# Nanobody variants against a Sphingomonadales polyhydroxyalkanoic acid system protein

Target sequence: MAQPIRFDIPHRLGRAEARRRMDGGLDDLDRAMPFASRIDKTWQEDRLVVEVTAMGQVTTAHLDVGDDHVHVALALPGLLGMFGEKIAGFFRKRTTELLEDKSKR

Starting nanobody, numbered sequentially along the chain: QVQLVESGGGSVQAGGSLRLSCAASGNLSNTNFLGWFRQAPGKEREGVAALELSDGTTYYADSVKGRFTVSLDNAKNTVYLQMNSLKPEDTALYYCAAIRKGYDRYTGGNLTIKYWGQGTQVTVSA

All structures and outcomes were computed, and none was confirmed by experiment.

## L111K

The short version for L111K: likely much worse binding than the starting design. In the binder's CDR3, Leu111 had rested against target Phe35 and Met55, with backbone hydrogen bonds to Met55 and Gly56. The lysine variant could not be placed reliably, perhaps because a charge suited these nonpolar neighbors poorly. Leucine was kept.

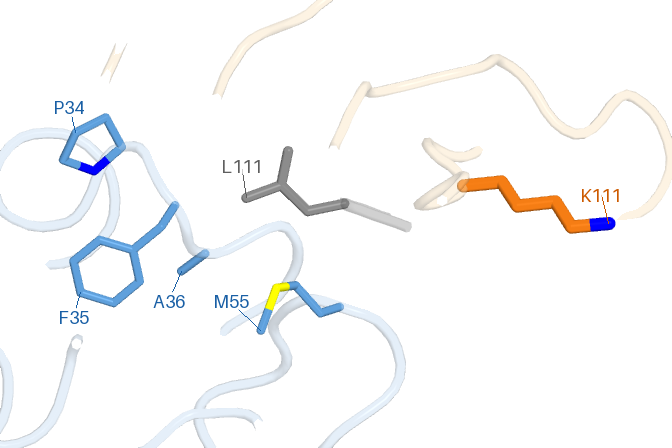
L111K near target Phe35 and Met55, with the old side chain gray, the new one orange and target residues blue. In every panel, a dashed line is a polar contact in that particular model; the discussion ignores those that don't recur across predictions.

## N110F/T112E/K114I

N110F/T112E/K114I yielded a binder predicted to grip the target more firmly, and it became the working design. In CDR3, Phe110 lay against target Ser37 but gave up the asparagine's hydrogen bond. Thr112 had only grazed target Met55, whereas Glu112 met Ser37 and Ala54 and hydrogen-bonded to the backbone of Met55 and Gly56. Ile114 added nonpolar contact with Met55, where lysine had made no lasting contact.

Elsewhere, binder Lys101 gained a hydrogen bond to the target's Pro34 backbone, while binder Leu111 left target Phe35. No single swap could be credited.

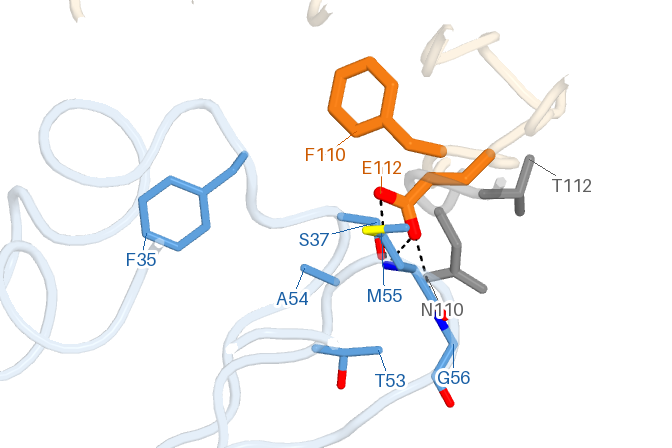
T112E and N110F beside target Ser37, Ala54, Met55 and Gly56.

## Y59Q

Predicted affinity following Y59Q turned out far lower than that of the working design. Tyr59, in the binder's CDR2, had contacted target Phe35 and the helix residues Met82, Phe83 and Lys86. Glutamine kept the helix contacts but lost Phe35, and the binder shifted. The broad aromatic ring probably bridged loop and helix better than a slender amide could, and it was retained.

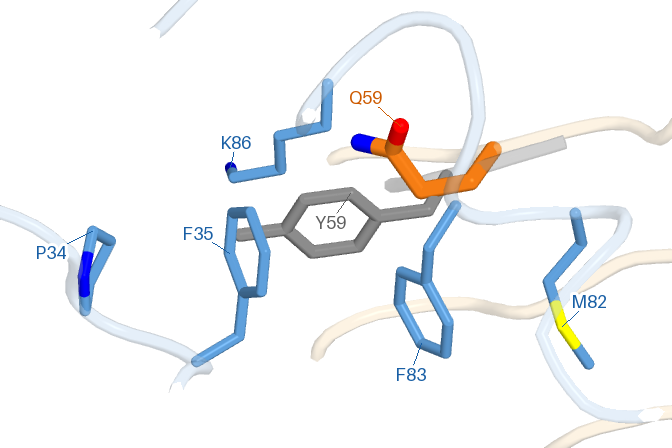
Y59Q among target Phe35, Met82, Phe83 and Lys86.

## R100E/K101F/F110Y

For R100E/K101F/F110Y, the forecast was worse binding, so these CDR3 swaps were dropped. Binder position 100 made no stable contact before or after, and Tyr110 sat against target Ser37 as phenylalanine had. Phe101 reached target Phe35 but could not reproduce lysine's hydrogen bonds to the Pro34 and Ala36 backbone. That loss was a plausible cause, though not an isolated one.

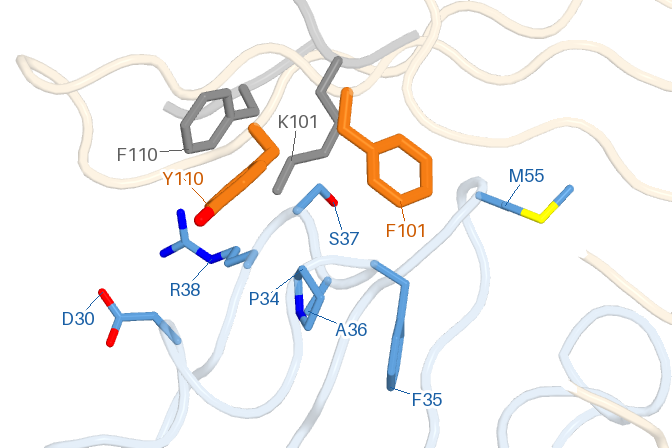
K101F and F110Y near target Pro34, Phe35, Ala36 and Ser37.

## F110N/E112T/I114D

F110N/E112T/I114D gave a binder expected to hold the target less firmly than the working design, which stood. Binder Asn110 recovered its hydrogen bond to target Ser37. However, Thr112 lost glutamate's contacts with the target's Ser37, Ala54, Met55 and Gly56, and Asp114 lost isoleucine's contact with Met55. The restored bond apparently did not compensate.

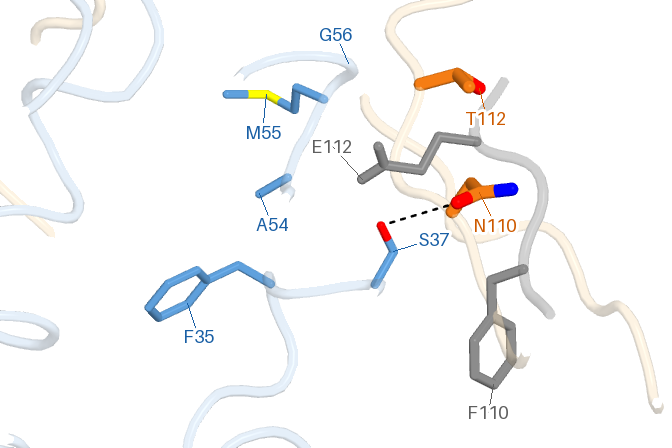
E112T and F110N beside target Ser37, Ala54, Met55 and Gly56.

## E52N

Modelled affinity after E52N came out higher, and the swap entered the working design. Glu52, in the binder's CDR2, had pressed against target Pro34, which asparagine only brushed. Since contact decreased, the benefit may have come from removing a charge beside the nonpolar proline ring.

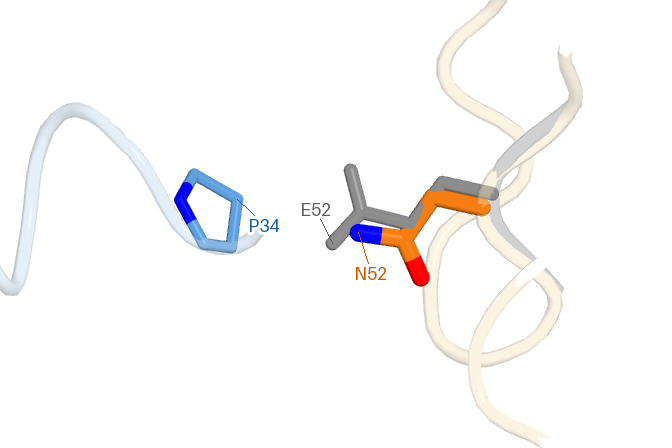
E52N next to target Pro34.

## Y59P/G109K/I114E

In brief, Y59P/G109K/I114E likely bound far worse, and it was discarded. No dependable binding arrangement emerged. Proline removed the binder's ring between target Phe35 and the helix, and glutamate replaced the isoleucine that had covered target Met55. Binder Gly109 had lacked stable contacts. Either of the lost nonpolar side chains could have mattered.

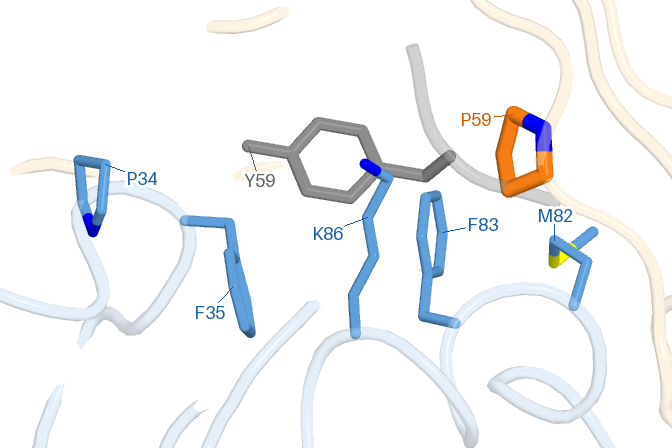
Y59P among target Phe35, Met82, Phe83 and Lys86.

## F33Q

F33Q produced a binder predicted to grip far less firmly than the working design. Phe33, in the binder's CDR1, had lain against target Pro34 and Phe35, and with glutamine the placement became uncertain. A polar amide was probably a poor partner for those rings, and phenylalanine stayed.

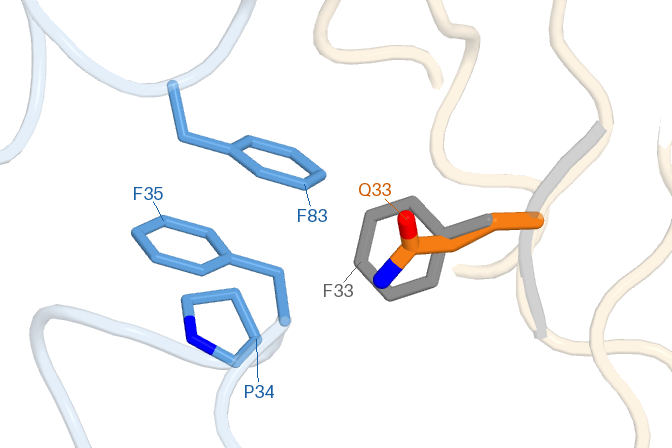
F33Q near target Pro34, Phe35 and Phe83.

## Y59K

Computed affinity following Y59K was far lower, and the swap was rejected. The complex could not be modelled with confidence. Lysine lacked tyrosine's flat face for target Phe35, Met82 and Phe83, and its positive charge may also have been unwelcome near target Lys86.

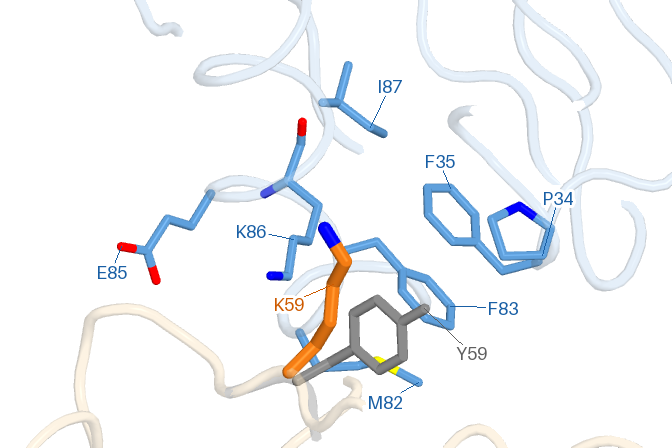
Y59K among target Phe35, Met82, Phe83 and Lys86.

## T57E

The short version for T57E: likely little change in binding. In the binder's CDR2, Thr57 had scarcely reached target Lys86, whereas glutamate formed a salt bridge with it. Binder Glu112 also gained a hydrogen bond to target Ser37. The cost of drawing charged groups away from water may have offset these gains, and the swap was not carried forward.

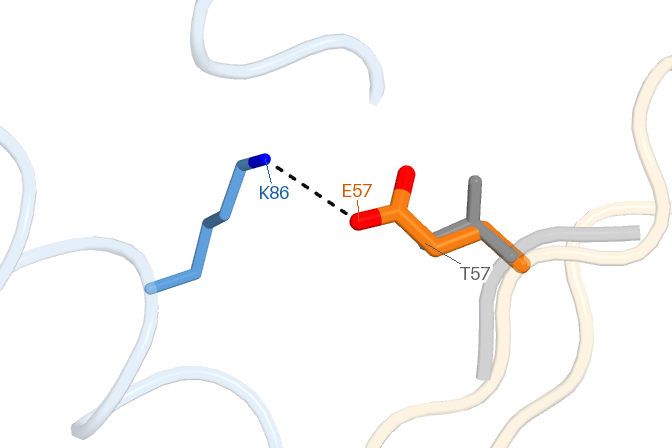
T57E beside target Lys86.

## F33S

F33S yielded a binder expected to hold on much less firmly, so the working design was unchanged. Serine offered little surface to replace the binder's ring against target Pro34 and Phe35, and no reliable complex resulted. As with glutamine, the loss of ring packing was the likely cause.

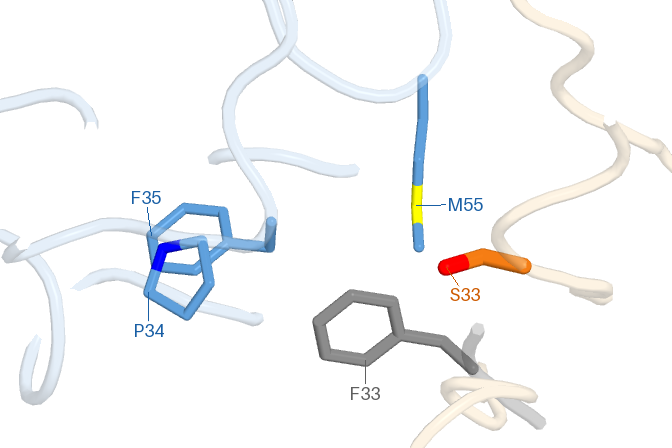
F33S near target Pro34, Phe35 and Met55.

## N52F/T57V/Y59D

Predicted affinity after N52F/T57V/Y59D fell steeply, and the variant, whose placement was uncertain, was set aside. Within CDR2, Asn52 and Thr57 had only skimmed target Pro34 and Lys86, respectively. Aspartate replacing the well-packed Tyr59 was the leading suspect, given the earlier single swaps there, so little could be concluded about the other changes.

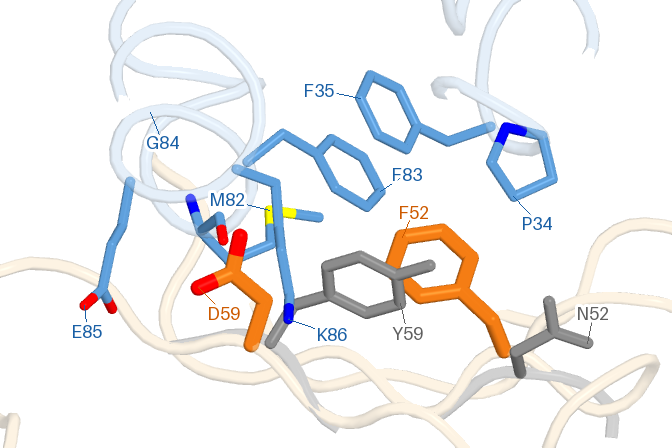
Y59D and N52F near target Pro34, Phe35, Met82, Phe83 and Lys86.

## G102V

For G102V, the forecast was better binding, and this variant became the working design. Neither residue at this CDR3 position made lasting contact with the target. Binder Glu112 gained a hydrogen bond to target Ser37, but T57E had produced that bond without benefit. The contacts therefore did not explain the result, although valine may have stiffened the binder's loop.

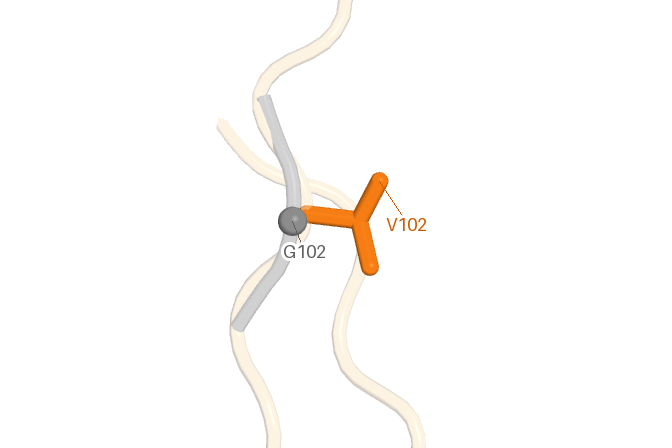
G102V, with no target residue close enough to be drawn.

## Y59H/T107F/F110Y

Y59H/T107F/F110Y gave a binder predicted to grip far more weakly than the working design, and it was dropped. No trustworthy arrangement was found. In CDR3, Thr107 had made no stable contact, while Phe110 had lain against target Ser37 and shared a backbone hydrogen bond with it. Histidine's smaller, more polar ring may have replaced binder Tyr59 poorly, but its effect was not isolated.

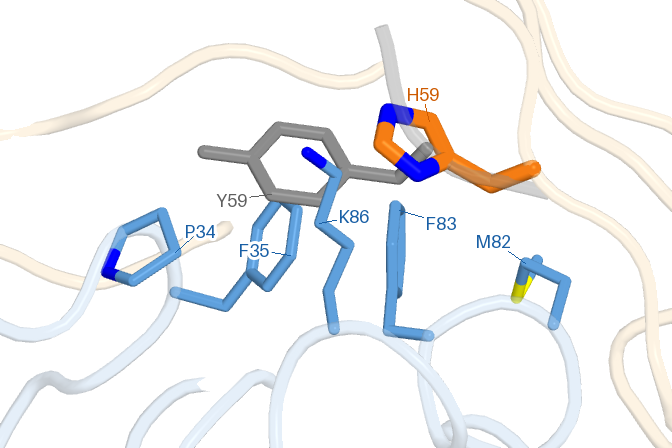
Y59H among target Phe35, Met82, Phe83 and Lys86.

## F33Y/T58E/Y59H

Modelled affinity following F33Y/T58E/Y59H turned out far lower, and none of the swaps was kept. Binder Tyr33 held target Phe35 but traded Pro34 for Phe83. In CDR2, Glu58 lost threonine's marginal contact with target Lys86, and His59 kept Met82 and Phe83 while losing Phe35 and Lys86. This again suggested that position 59 had to span both loop and helix, though the other swaps may have contributed.

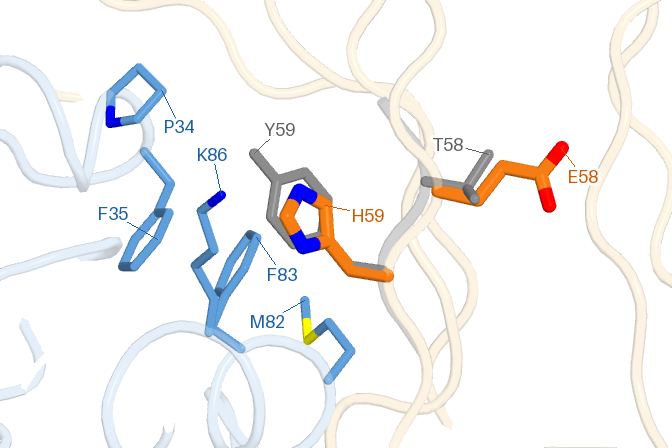
Y59H and T58E near target Phe35, Met82, Phe83 and Lys86.

## K101L

In short, K101L likely bound much worse, and lysine was retained. Binder Lys101 had hydrogen-bonded to the backbone of target Pro34 and Ala36, which a leucine side chain cannot do. The binder adopted a different orientation, with Leu101 against target Phe83 and Lys86. The lysine's amino group thus appeared to help anchor CDR3 on the target loop.

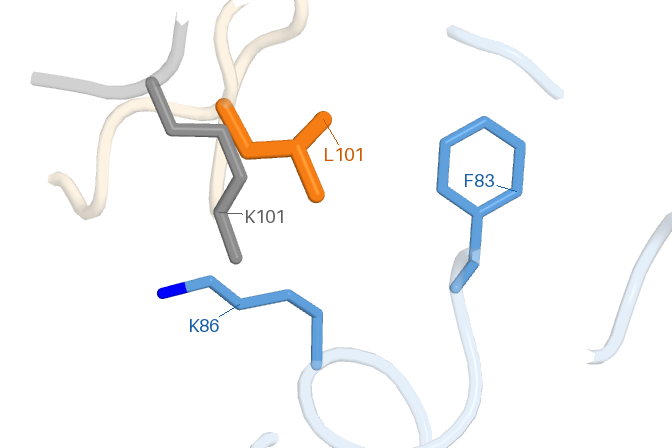
K101L with target Phe83 and Lys86.

## K101R/F110L/E112D

K101R/F110L/E112D produced a binder expected to grip far less firmly, leaving the working design in place. The binder shifted, and Arg101 bonded to the target's Met82 backbone instead of Pro34 and Ala36. Leu110 moved from target Ser37 to Glu85 and Lys86. Asp112 formed a salt bridge with target Lys86 in place of glutamate's contacts with Ser37, Ala54 and Met55. Charges were preserved, which suggested that side-chain length and shape mattered in at least one position.

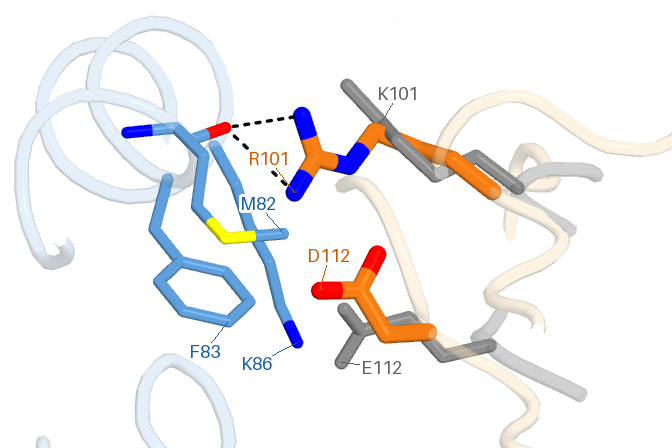
E112D and K101R with target Met82, Phe83 and Lys86.

## F33Y/F110V/E112T

Computed affinity after F33Y/F110V/E112T was far lower, and the variant was rejected without a convincing placement. Tyrosine added a hydroxyl to the binder ring that had faced target Pro34 and Phe35. Valine and threonine shortened the side chains that had met target Ser37, and threonine probably could not reach the Met55 backbone as glutamate had. Their separate contributions were unresolved.

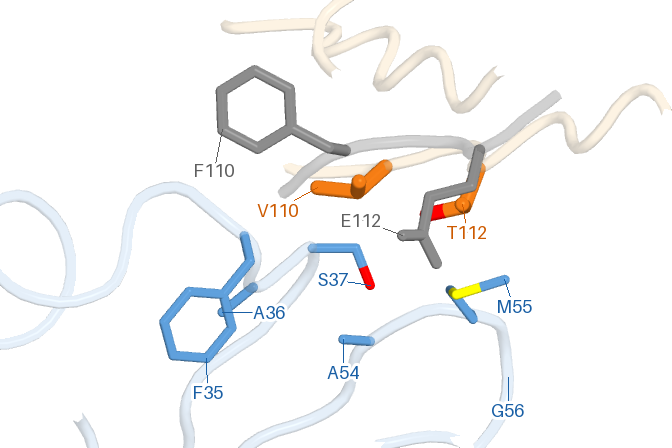
E112T and F110V near target Ser37, Ala54 and Met55.

## K101L/F110Y/E112K

The short version for K101L/F110Y/E112K: likely far worse binding, so it was not adopted. The binder's position was again uncertain. K101L alone had already caused a large predicted loss. Lys112 also removed the carboxylate that had bonded to target Ser37 and the Met55 backbone, while the effect of the hydroxyl on binder Tyr110 could not be separated.

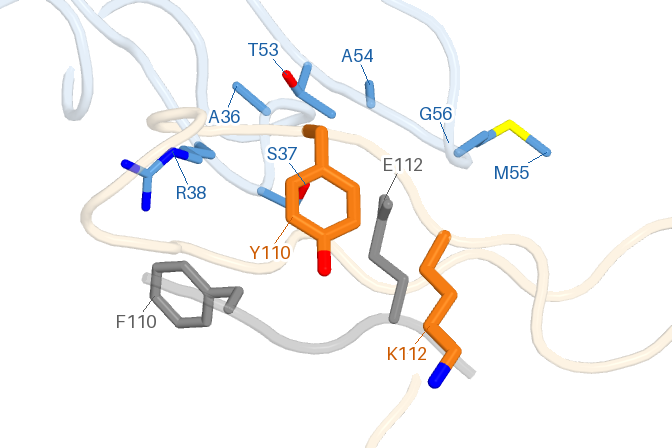
E112K and F110Y near target Ser37, Ala54 and Met55.

## The best design and what the target favored

The best design carried E52N/G102V/N110F/T112E/K114I. It had a confidently modelled interface and was predicted to bind far better than the starting nanobody.

Final sequence: QVQLVESGGGSVQAGGSLRLSCAASGNLSNTNFLGWFRQAPGKEREGVAALNLSDGTTYYADSVKGRFTVSLDNAKNTVYLQMNSLKPEDTALYYCAAIRKVYDRYTGGFLEIIYWGQGTQVTVSA

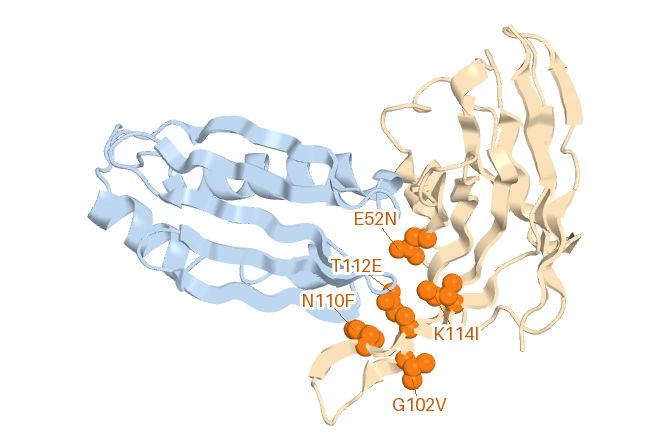
The final complex, with the target pale blue, the binder pale orange and side chains differing from the start as orange spheres.

The predictions favored aromatic side chains over the target's nonpolar surface: binder Phe33 against target Pro34 and Phe35, and binder Tyr59 spanning target Phe35, Met82, Phe83 and Lys86. Target Met55 was covered by the binder's nonpolar Phe37, Ile99, Ile114 and Trp116. Binder framework contacts with target Gly78 and Leu79, and a salt bridge from binder Lys65 to target Glu85, were present but never tested directly.

In CDR3, the predictions favored long polar side chains that reached the target's backbone: Lys101 for Pro34 and Ala36, and Glu112 for Met55. The support for Glu112, Phe110 and Ile114 came only from combined swaps. Neutral asparagine was preferred to glutamate at binder position 52, and valine to glycine at 102, while an extra salt bridge from position 57 brought no evident gain.

The swaps the predictions most clearly advised against were polar or charged replacements for the binder's rings at 33 and 59, leucine in place of Lys101, and, in the starting design, lysine in place of Leu111.